The target is a bacterial tyrosine-type recombinase/integrase, or possibly one domain of it.

Target sequence: MLAWADIRPGDILKATRKTNYARVDAKDLPRLLNQIEVYPGAHVTRLAMKLMALTFVRTGELIGARWEEFDLPAARWDIPAERMKMRTPHIVPLATQTLEVLGMLRELSGNSEWVFPGDRNAKQHMSNNTILKCLERMGYKGEMTGHGFRGLASTILHEQGYAHEHIELQLAHAPRNAVSAAYNHALHLKARAKMMQDWTDFLELAQRGGKILPFEGAAA

Starting nanobody, numbered sequentially along the chain: QVQLVESGGGLVQAGGSLRLSCAASGSISSIYLMGWYRQAPGKQRDFLAVIEDDGSTNYADSVKGRFTISRDNAKNTAYLQMNSLKVEDTAVYYCAALVDGDYLRLYWGQGTQVTVSS

Predicted structure:
């Protein structure tokens, strides 16, 4: 049993989000993002990891993405309710950098129903473990997972002063005080689009400032 | 609280040079990265250059060889030396910084106009 009873509720929320799924923090981002850029696997796999960081959706939501869910001229990704943990539709505003990644993915998989087709069977989507295995090969076993991007984004965006409600909506978390949850996924879209653009700007500057080192994974 | 202030913008003839400065002030423990972006009317903001606190640099391909970023850590100031300017370099130039404190934060300057005339 964890000793949560000795911690005040506010302390629990901050401590839990900071430590549960990632030991990687914002200062590790330049290295992590550059390791992704030089990862020697398939180009689709590198782009999946980039899109995970840029959108911080759940791994299952990402790898199961279908091209029909995207409206690229409108810069939004609409994830249908049946694919969401909360069974409510989710809107992901697409920043400039995210649209660039999707443009590259369209050249690779635009003829598939899947954004991320499976390596051995293109009629299925990418394996649930692919991103985790890549992070392990980069040296992040036990330190970072696909879910870890969500905790990292939440922490950074809160520290940078974005509204808690906007962050929680973008994480597709259940509303704390929901009288009706039916339309919450569409609330504050203009502010969330700005936040997602700022998030991707932050990641871009961090990645461009980090040193580009040769990939050093044993099996690469 | 950190504030970034750009200076050195203005009007210059094609082929000319201009030097931009970005001074950071406020409660600064250290600045990990300083960088430059630009935005032309009706276009997306473009990355230009970034410099780490150890002097390491990266450049966008579009400006490599013409632009040089540098920094003075004692003054918390970054510079962008722009040579061989072209009309298409006309834009508002923005400074950005990742400031290292209790956590890493991104700050932006207000921007400075650069106009290159033919």
């Amino acid at each position: 049993m964890l000793a949560w009873a000795d911690i005040r509720p506010g302390d629990i929320l901050k401590a839990t989000r900071k430590t549960n799924y990632a030991r990687v923090d914002a200062k590790d981002l330049p290295r992590l993002l550059n390791q992704i850029e030089v990862y020697p696997g398939a180009h689709v796999t590198r782009l999946a990891m980039k899109l995970m960081a840029l959108t911080f959706v759940r791994t299952g939501e990402l790898i199961g993405a279908r091209w029909e869910e995207f409206d690229l001229p409108a810069a939004r990704w609409d994830i249908p309710a049946e694919r969401m943990k909360m069974r409510t539709p989710h809107i992901v505003p697409l920043a400039t950098q995210t649209l660039e990644v999707l443009g590259m993915l369209r050249e690779l998989s635009g003829n598939s129903e899947w954004v991320f087709p499976g390596d051995r069977n293109a009629k299925q989507h990418m394996s649930n473990n692919t991103i985790l295995k890549c992070l392990e090969r980069m040296g992040y076993k036990g330190e970072m997972t696909g879910h870890g991007f969500r905790g990292l984004a939440s922490t950074i965006l809160h520290e940078q002063g974005y509204a808690h409600e906007h962050i929680e909506l973008q994480l597709a978390h259940a509303p704390r005080n929901a009288v009706s949850a039916a339309y919450n996924h569409a609330l504050h879209l203009k502010a969330r689009a700005k936040m997602m653009q700022d998030w991707t700007d932050f990641l871009e500057l961090a990645q461009r400032g980090g040193k580009i080192l040769p990939f050093e994974g044993a099996a690469a | 609280q950190v504030q970034l202030v750009e200076s050195g913008g203005g009007l210059v003839q094609a082929g000319g040079s201009l030097r931009l400065s970005c001074a950071a002030s406020g409660s600064i423990s250290s600045i990990y990265l300083m960088g430059w972006y630009r935005q032309a009317p009706g276009k997306q903001r473009d990355f230009l250059a970034v410099i780490e606190d150890d002097g390491s640099t990266n450049y966008a391909d579009s400006v490599k060889g013409r632009f040089t970023i540098s920094r003075d850590n004692a003054k918390n100031t970054a510079y962008l030396q722009m040579n061989s300017l072209k009309v298409e370099d006309t834009a508002v130039y923005y400074c950005a910084a990742l400031v290292d404190g209790d956590y890493l934060r991104l700050y932006w300057g207000q921007g400075t106009q650069v106009t290159v005339s033919s």

Every structure and every effect on binding that follows is a computed estimate, and none has been measured.

## Variant 1: L98→N

We begin in the binder's CDR3 loop, with L98→N. The variant's predicted affinity, compared with that of the starting design, is far lower.

The leucine rests against F202, L205 and A206, a hydrophobic patch on a target helix. With asparagine there, the binder has no reliable placement on the target. Asparagine is similar in size, but its amide needs hydrogen-bond partners that these side chains cannot offer, so burying it is probably costly. The starting design remains our incumbent, the best so far.

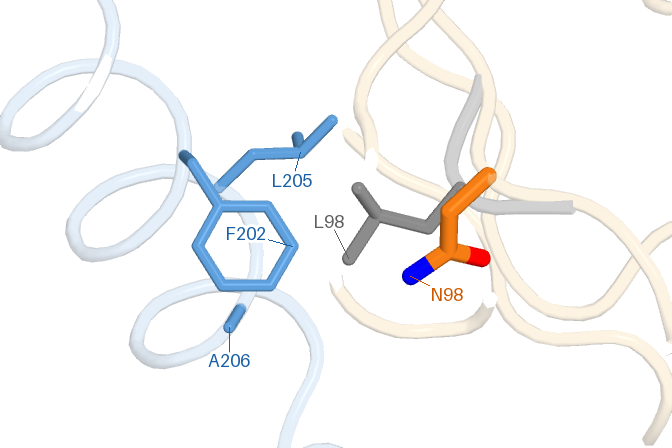
L98→N laid onto the earlier design's pose, with the old side chain in gray, the new one in orange, and target residues F202, L205 and A206 in blue. Here and below, any dashes link polar atoms that lie close in one sampled model; a bond that most other predictions lack is treated as absent in the text.

## Variant 2: L106→M

Further along CDR3, we set L106→M against the incumbent, and the advantage in predicted binding goes to the incumbent.

L106 lies against the target's D201 and F202. Methionine is also hydrophobic, but it is unbranched and more flexible, so it may cost more to hold in place. The variant's pose is too uncertain to check that idea. We keep leucine.

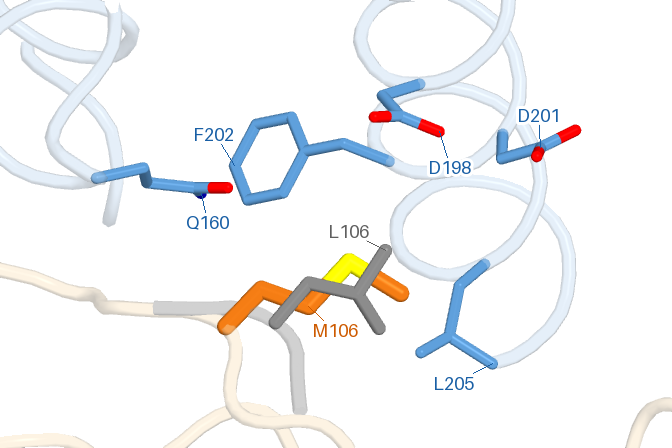
L106→M beside target residues Q160, D198, D201, F202 and L205.

## Variant 3: R105→I

Introduced next door in CDR3, R105→I gives a modelled affinity that is severely compromised.

The arginine only grazes the target's E159 and Q160, yet without it no convincing complex emerges. Such light contact doesn't explain so large a loss. Perhaps the positive charge helps near the acidic E159, or perhaps isoleucine changes the shape of the loop. Arginine stays.

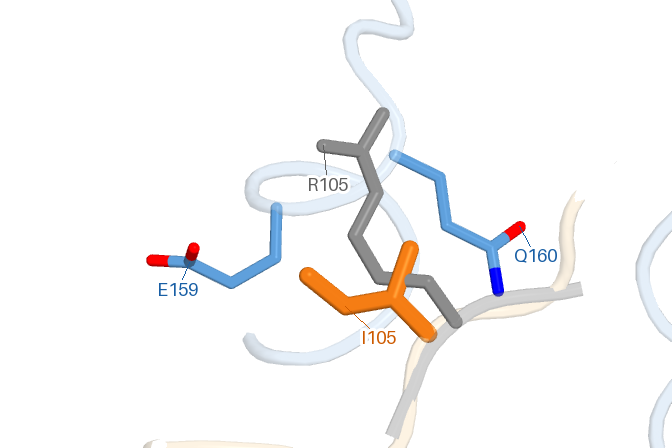
R105→I near the target's E159 and Q160.

## Variant 4: V50→T

Now we move to CDR2. The V50→T variant is one to drop: it is predicted to bind much worse.

V50 nestles against the target's L205, R208 and G209. Threonine has almost the same shape, with a hydroxyl in place of a methyl group, and still the binder finds no dependable pose. That points to polarity as the problem, since the hydroxyl would likely give up water without gaining a good partner.

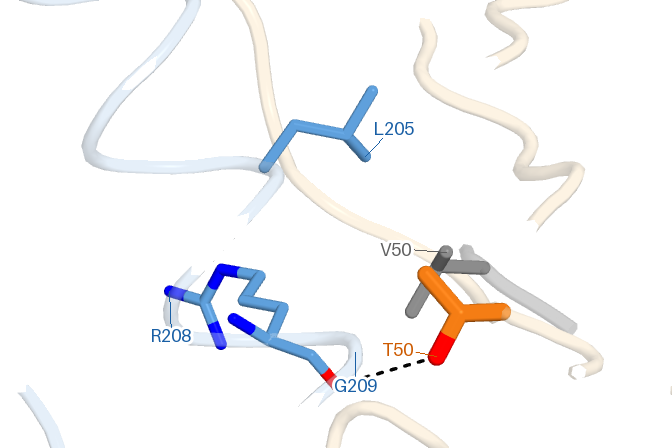
V50→T with the target's L205, R208 and G209.

## Variant 5: N58→L

It is through N58→L that we next modify CDR2, and the computed affinity falls steeply.

The amide of N58 makes a hydrogen bond to the backbone of the target's R208. Leucine offers comparable bulk but cannot make that bond. We have no trustworthy geometry for the variant, so the missing bond is a likely explanation and no more. The incumbent stands.

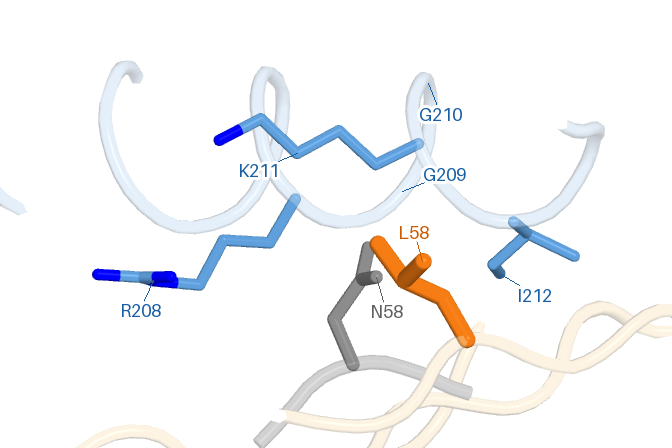
N58→L alongside the target stretch from R208 to I212.

## Variant 6: N58→D

At the same position, N58→D makes predicted binding far weaker.

Again the binder's placement is unresolved. Aspartate preserves the outline of asparagine, but it is negatively charged and cannot donate a hydrogen bond to a backbone carbonyl, such as that of the target's R208. Notice what leucine and aspartate have in common: both lack a side-chain donor, which is plausibly what this site needs. We retain asparagine.

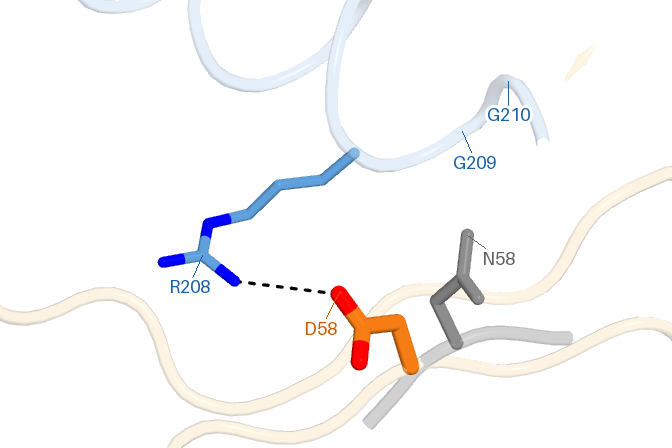
N58→D near target residues R208, G209 and G210.

## Variant 7: D53→E

Still in CDR2, we come to D53→E. This variant's expected affinity is higher than the incumbent's.

The substitution keeps the negative charge and lengthens the side chain by a methylene group. Neither residue makes a persistent contact with the target, so direct contacts don't explain the gain, though an effect on loop conformation is possible. We carry E53 forward in the new incumbent.

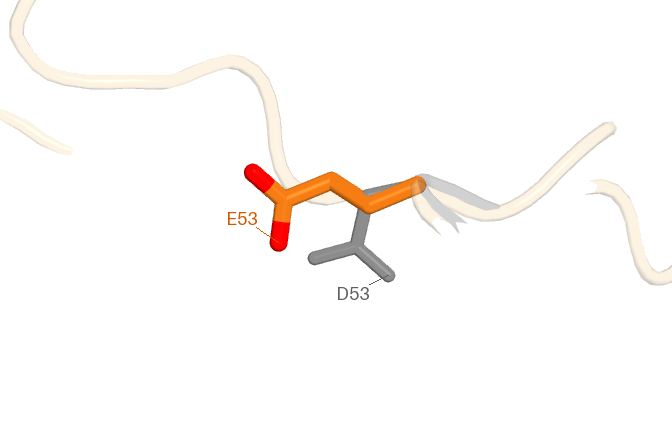
D53→E, with no target residue close enough to be drawn.

## Variant 8: L106→M

L106→M returns, now on the design carrying E53. Between variant and incumbent, modelled binding favors the incumbent.

This time we can inspect the contacts. Methionine still meets the target's D201 and F202, and it also reaches L205. Elsewhere in CDR3, however, Y103 no longer leans on the target's Q160, and the backbone of L104 loses its hydrogen bond to that same glutamine. A longer side chain can apparently gain a local contact while unsettling its neighbors. Leucine remains.

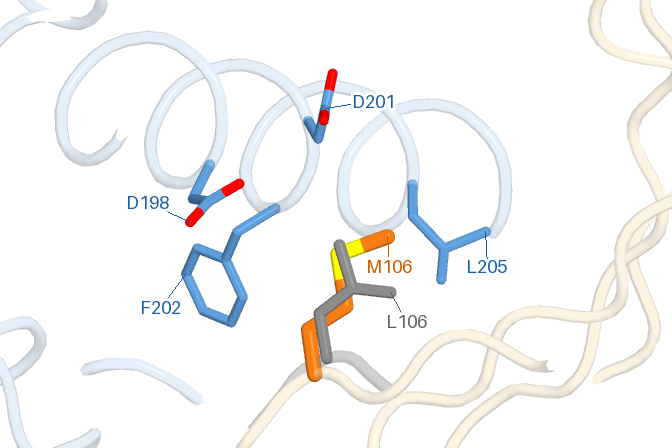
L106→M among target residues D198, D201, F202 and L205.

## Variant 9: V50→Y

Placed in CDR2, V50→Y gives a predicted affinity that is greatly reduced.

Valine sits close to the target's L205, R208 and G209, where a tyrosine ring probably has too little room, and the variant yields no well-defined complex. Taken with the threonine result, this suggests that the position needs a side chain that is both small and nonpolar. We stay with valine.

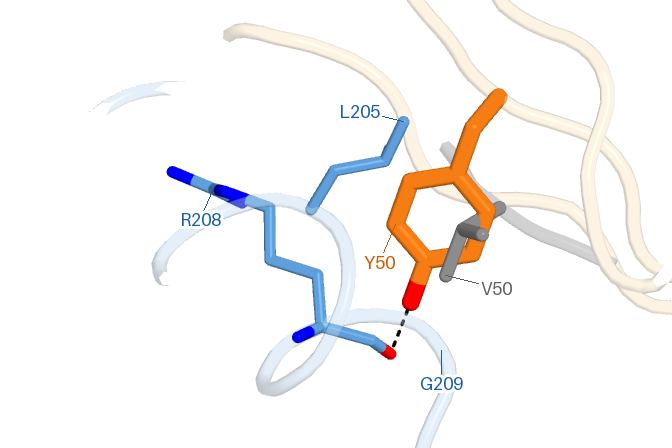
V50→Y beside the target's L205, R208 and G209.

## Variant 10: A96→L

At the base of CDR3, we have A96→L. This variant is set aside, as it is computed to bind far worse.

Alanine only brushes the target's L205, so you might imagine a larger hydrophobic residue improving the contact. With leucine, though, the binder cannot be placed with any certainty. The added bulk may crowd the target or the binder's own side chains. A light contact need not mean there is space to fill.

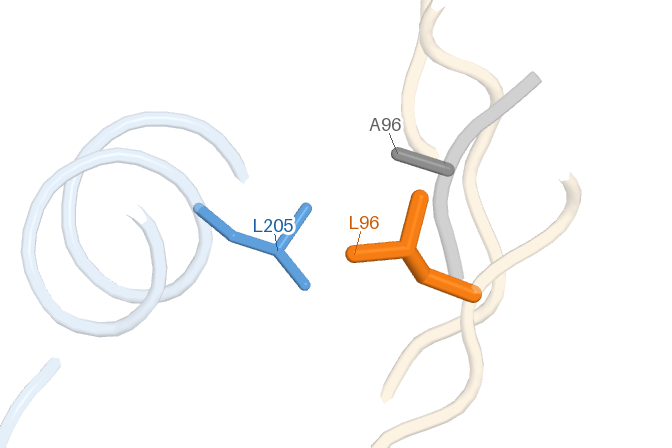
A96→L next to the target's L205.

## Variant 11: S56→I

The binder is next modified through S56→I, in CDR2, and its predicted affinity falls.

Serine and isoleucine alike make only glancing contact with the target's K211, so the extra hydrophobic surface finds no new partner. Over in CDR3, Y103 loses its contact with the target's Q160, and the hydrogen bond from the binder's L104 backbone to Q160 goes too. The binder may have shifted as a whole, although the contacts don't tell us how. Serine is kept.

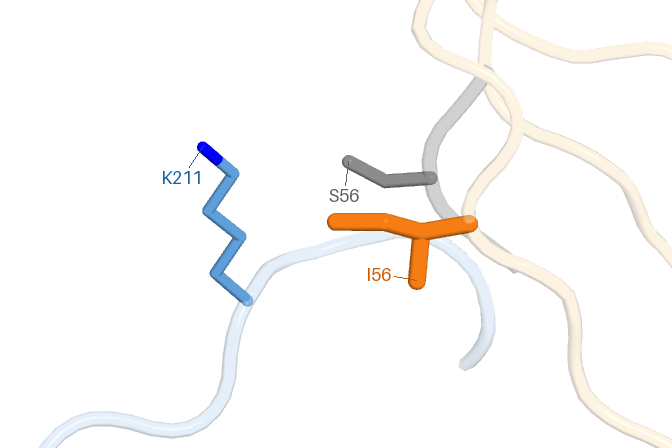
S56→I near the target's K211.

## Variant 12: L98→I

Back in CDR3, L98→I makes modelled binding much stronger.

Isoleucine meets the same target residues as leucine: F202, L205 and A206. The new contact appears elsewhere, between the binder's L104 and the target's K27. Unlike asparagine, isoleucine preserves the hydrophobic match. It also branches closer to the backbone than leucine, which may improve the fit or steady the loop. This variant, with E53 and I98, becomes the incumbent.

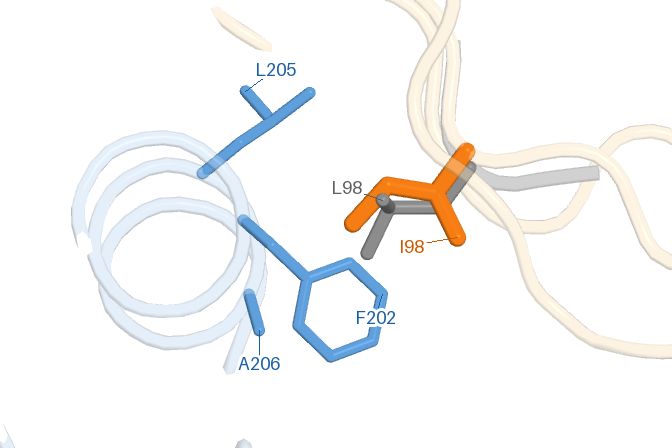
L98→I against target residues F202, L205 and A206.

## Variant 13: L106→Y

Next comes L106→Y. Compared with the incumbent's, this variant's computed affinity is far lower.

Leucine fits against the target's D201 and F202, whereas tyrosine leaves us without a credible bound arrangement. Its long, rigid ring may simply not fit. Methionine and tyrosine both reach farther than leucine, and both fare worse, so this site seems to prefer a compact hydrophobic side chain. We keep L106.

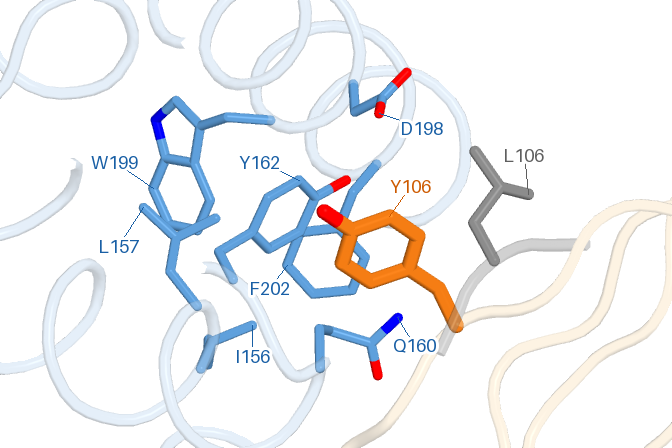
L106→Y amid target residues including Q160, Y162, W199 and F202.

## Variant 14: R105→G

We weigh R105→G against the incumbent, and the incumbent has the advantage in predicted binding.

In the current design, R105 lies against the target's Q160 and hydrogen-bonds to its backbone. Glycine loses that bond and makes only marginal contact with the target's Q160 and F202. The missing interactions could account for the loss, and glycine may also loosen CDR3. Arginine holds its place.

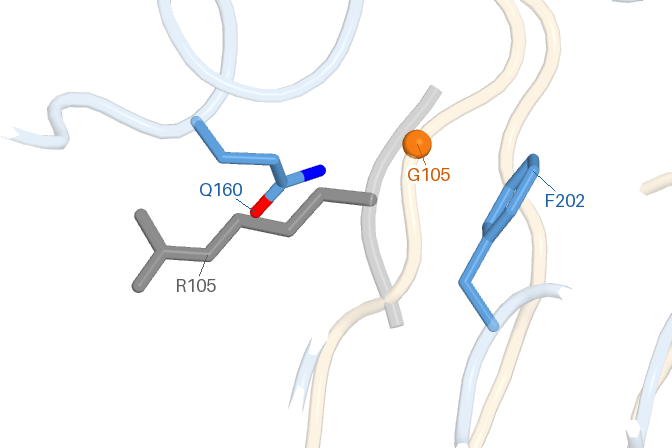
R105→G with the target's Q160 and F202.

## Variant 15: E52→N

Introduced into CDR2, E52→N gives an expected affinity that is improved.

Glutamate simply rests against the target's G209, at the end of a helix, while asparagine forms a hydrogen bond to that residue's backbone. The C-terminal end of a helix exposes carbonyl oxygens, so a neutral donor plausibly suits it better than a negative charge. N52 joins E53 and I98 in the incumbent.

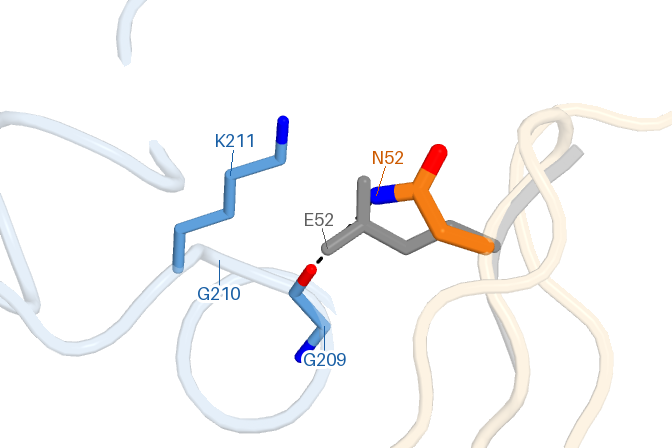
E52→N beside target residues G209, G210 and K211.

## Variant 16: R105→I

We modify this incumbent through R105→I, and its predicted affinity falls.

Where arginine sits against the target's Q160, isoleucine only skims E159 and Q160. The binder's Y103 also loses contact with Q160, and its framework residue Y37 parts from the target's L205. Arginine has outperformed isoleucine in two backgrounds, as well as glycine, which suggests that its long, charged side chain helps seat the loop. The incumbent is unchanged.

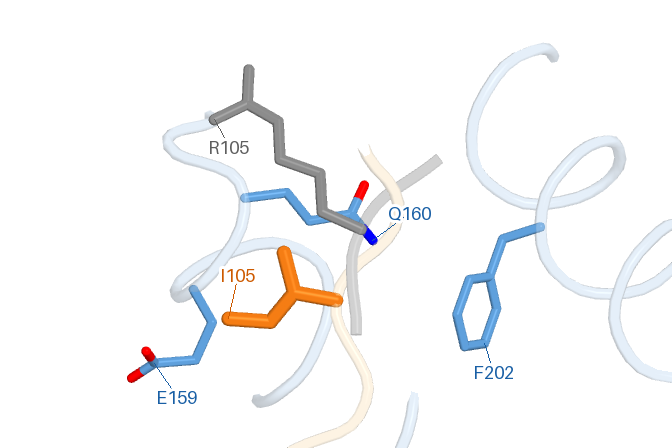
R105→I near target residues E159, Q160 and F202.

## The resulting design

The best design overall carries E52→N, D53→E and L98→I. It is predicted to bind far better than the starting nanobody, and its interface is modelled with confidence.

Final sequence: QVQLVESGGGLVQAGGSLRLSCAASGSISSIYLMGWYRQAPGKQRDFLAVINEDGSTNYADSVKGRFTISRDNAKNTAYLQMNSLKVEDTAVYYCAAIVDGDYLRLYWGQGTQVTVSS

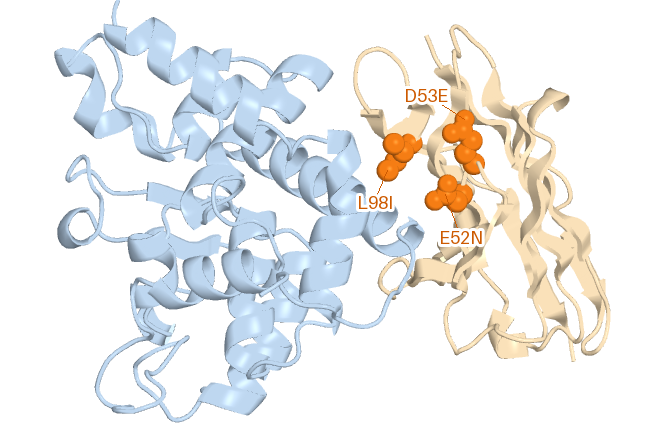
The whole final complex, with the target in pale blue, the binder in pale orange, and the changed side chains N52, E53 and I98 as orange spheres.

So what does this target want from a binder? The predictions favor closely fitted hydrophobic side chains along the target helix from D201 to G209: isoleucine at binder position 98, valine at 50 and leucine at 106, with a small alanine at 96. Where that helix ends, they favor neutral hydrogen-bond donors, with the binder's N52 engaging the target backbone at G209, and its N58 doing so at R208 and G210.

Around this core, the binder's Y103, L104 and R105 meet the target's Q160, and arginine is the preferred residue of those tried at 105. Glutamate is favored over aspartate at binder position 53, for reasons the contacts leave open. The modelled complex also has salt bridges from the binder's R45, D54 and D100 to the target's D201, K211 and K27, respectively, though no variant tests them.

The predictions argue against polar side chains at binder positions 50 and 98, longer ones at 50, 96 and 106, isoleucine at 56, and the loss of the donor at 58. They also suggest checking the whole interface after each substitution, because several variants with weaker predicted binding lose CDR3 contacts with the target's Q160, even when the change lies in another loop.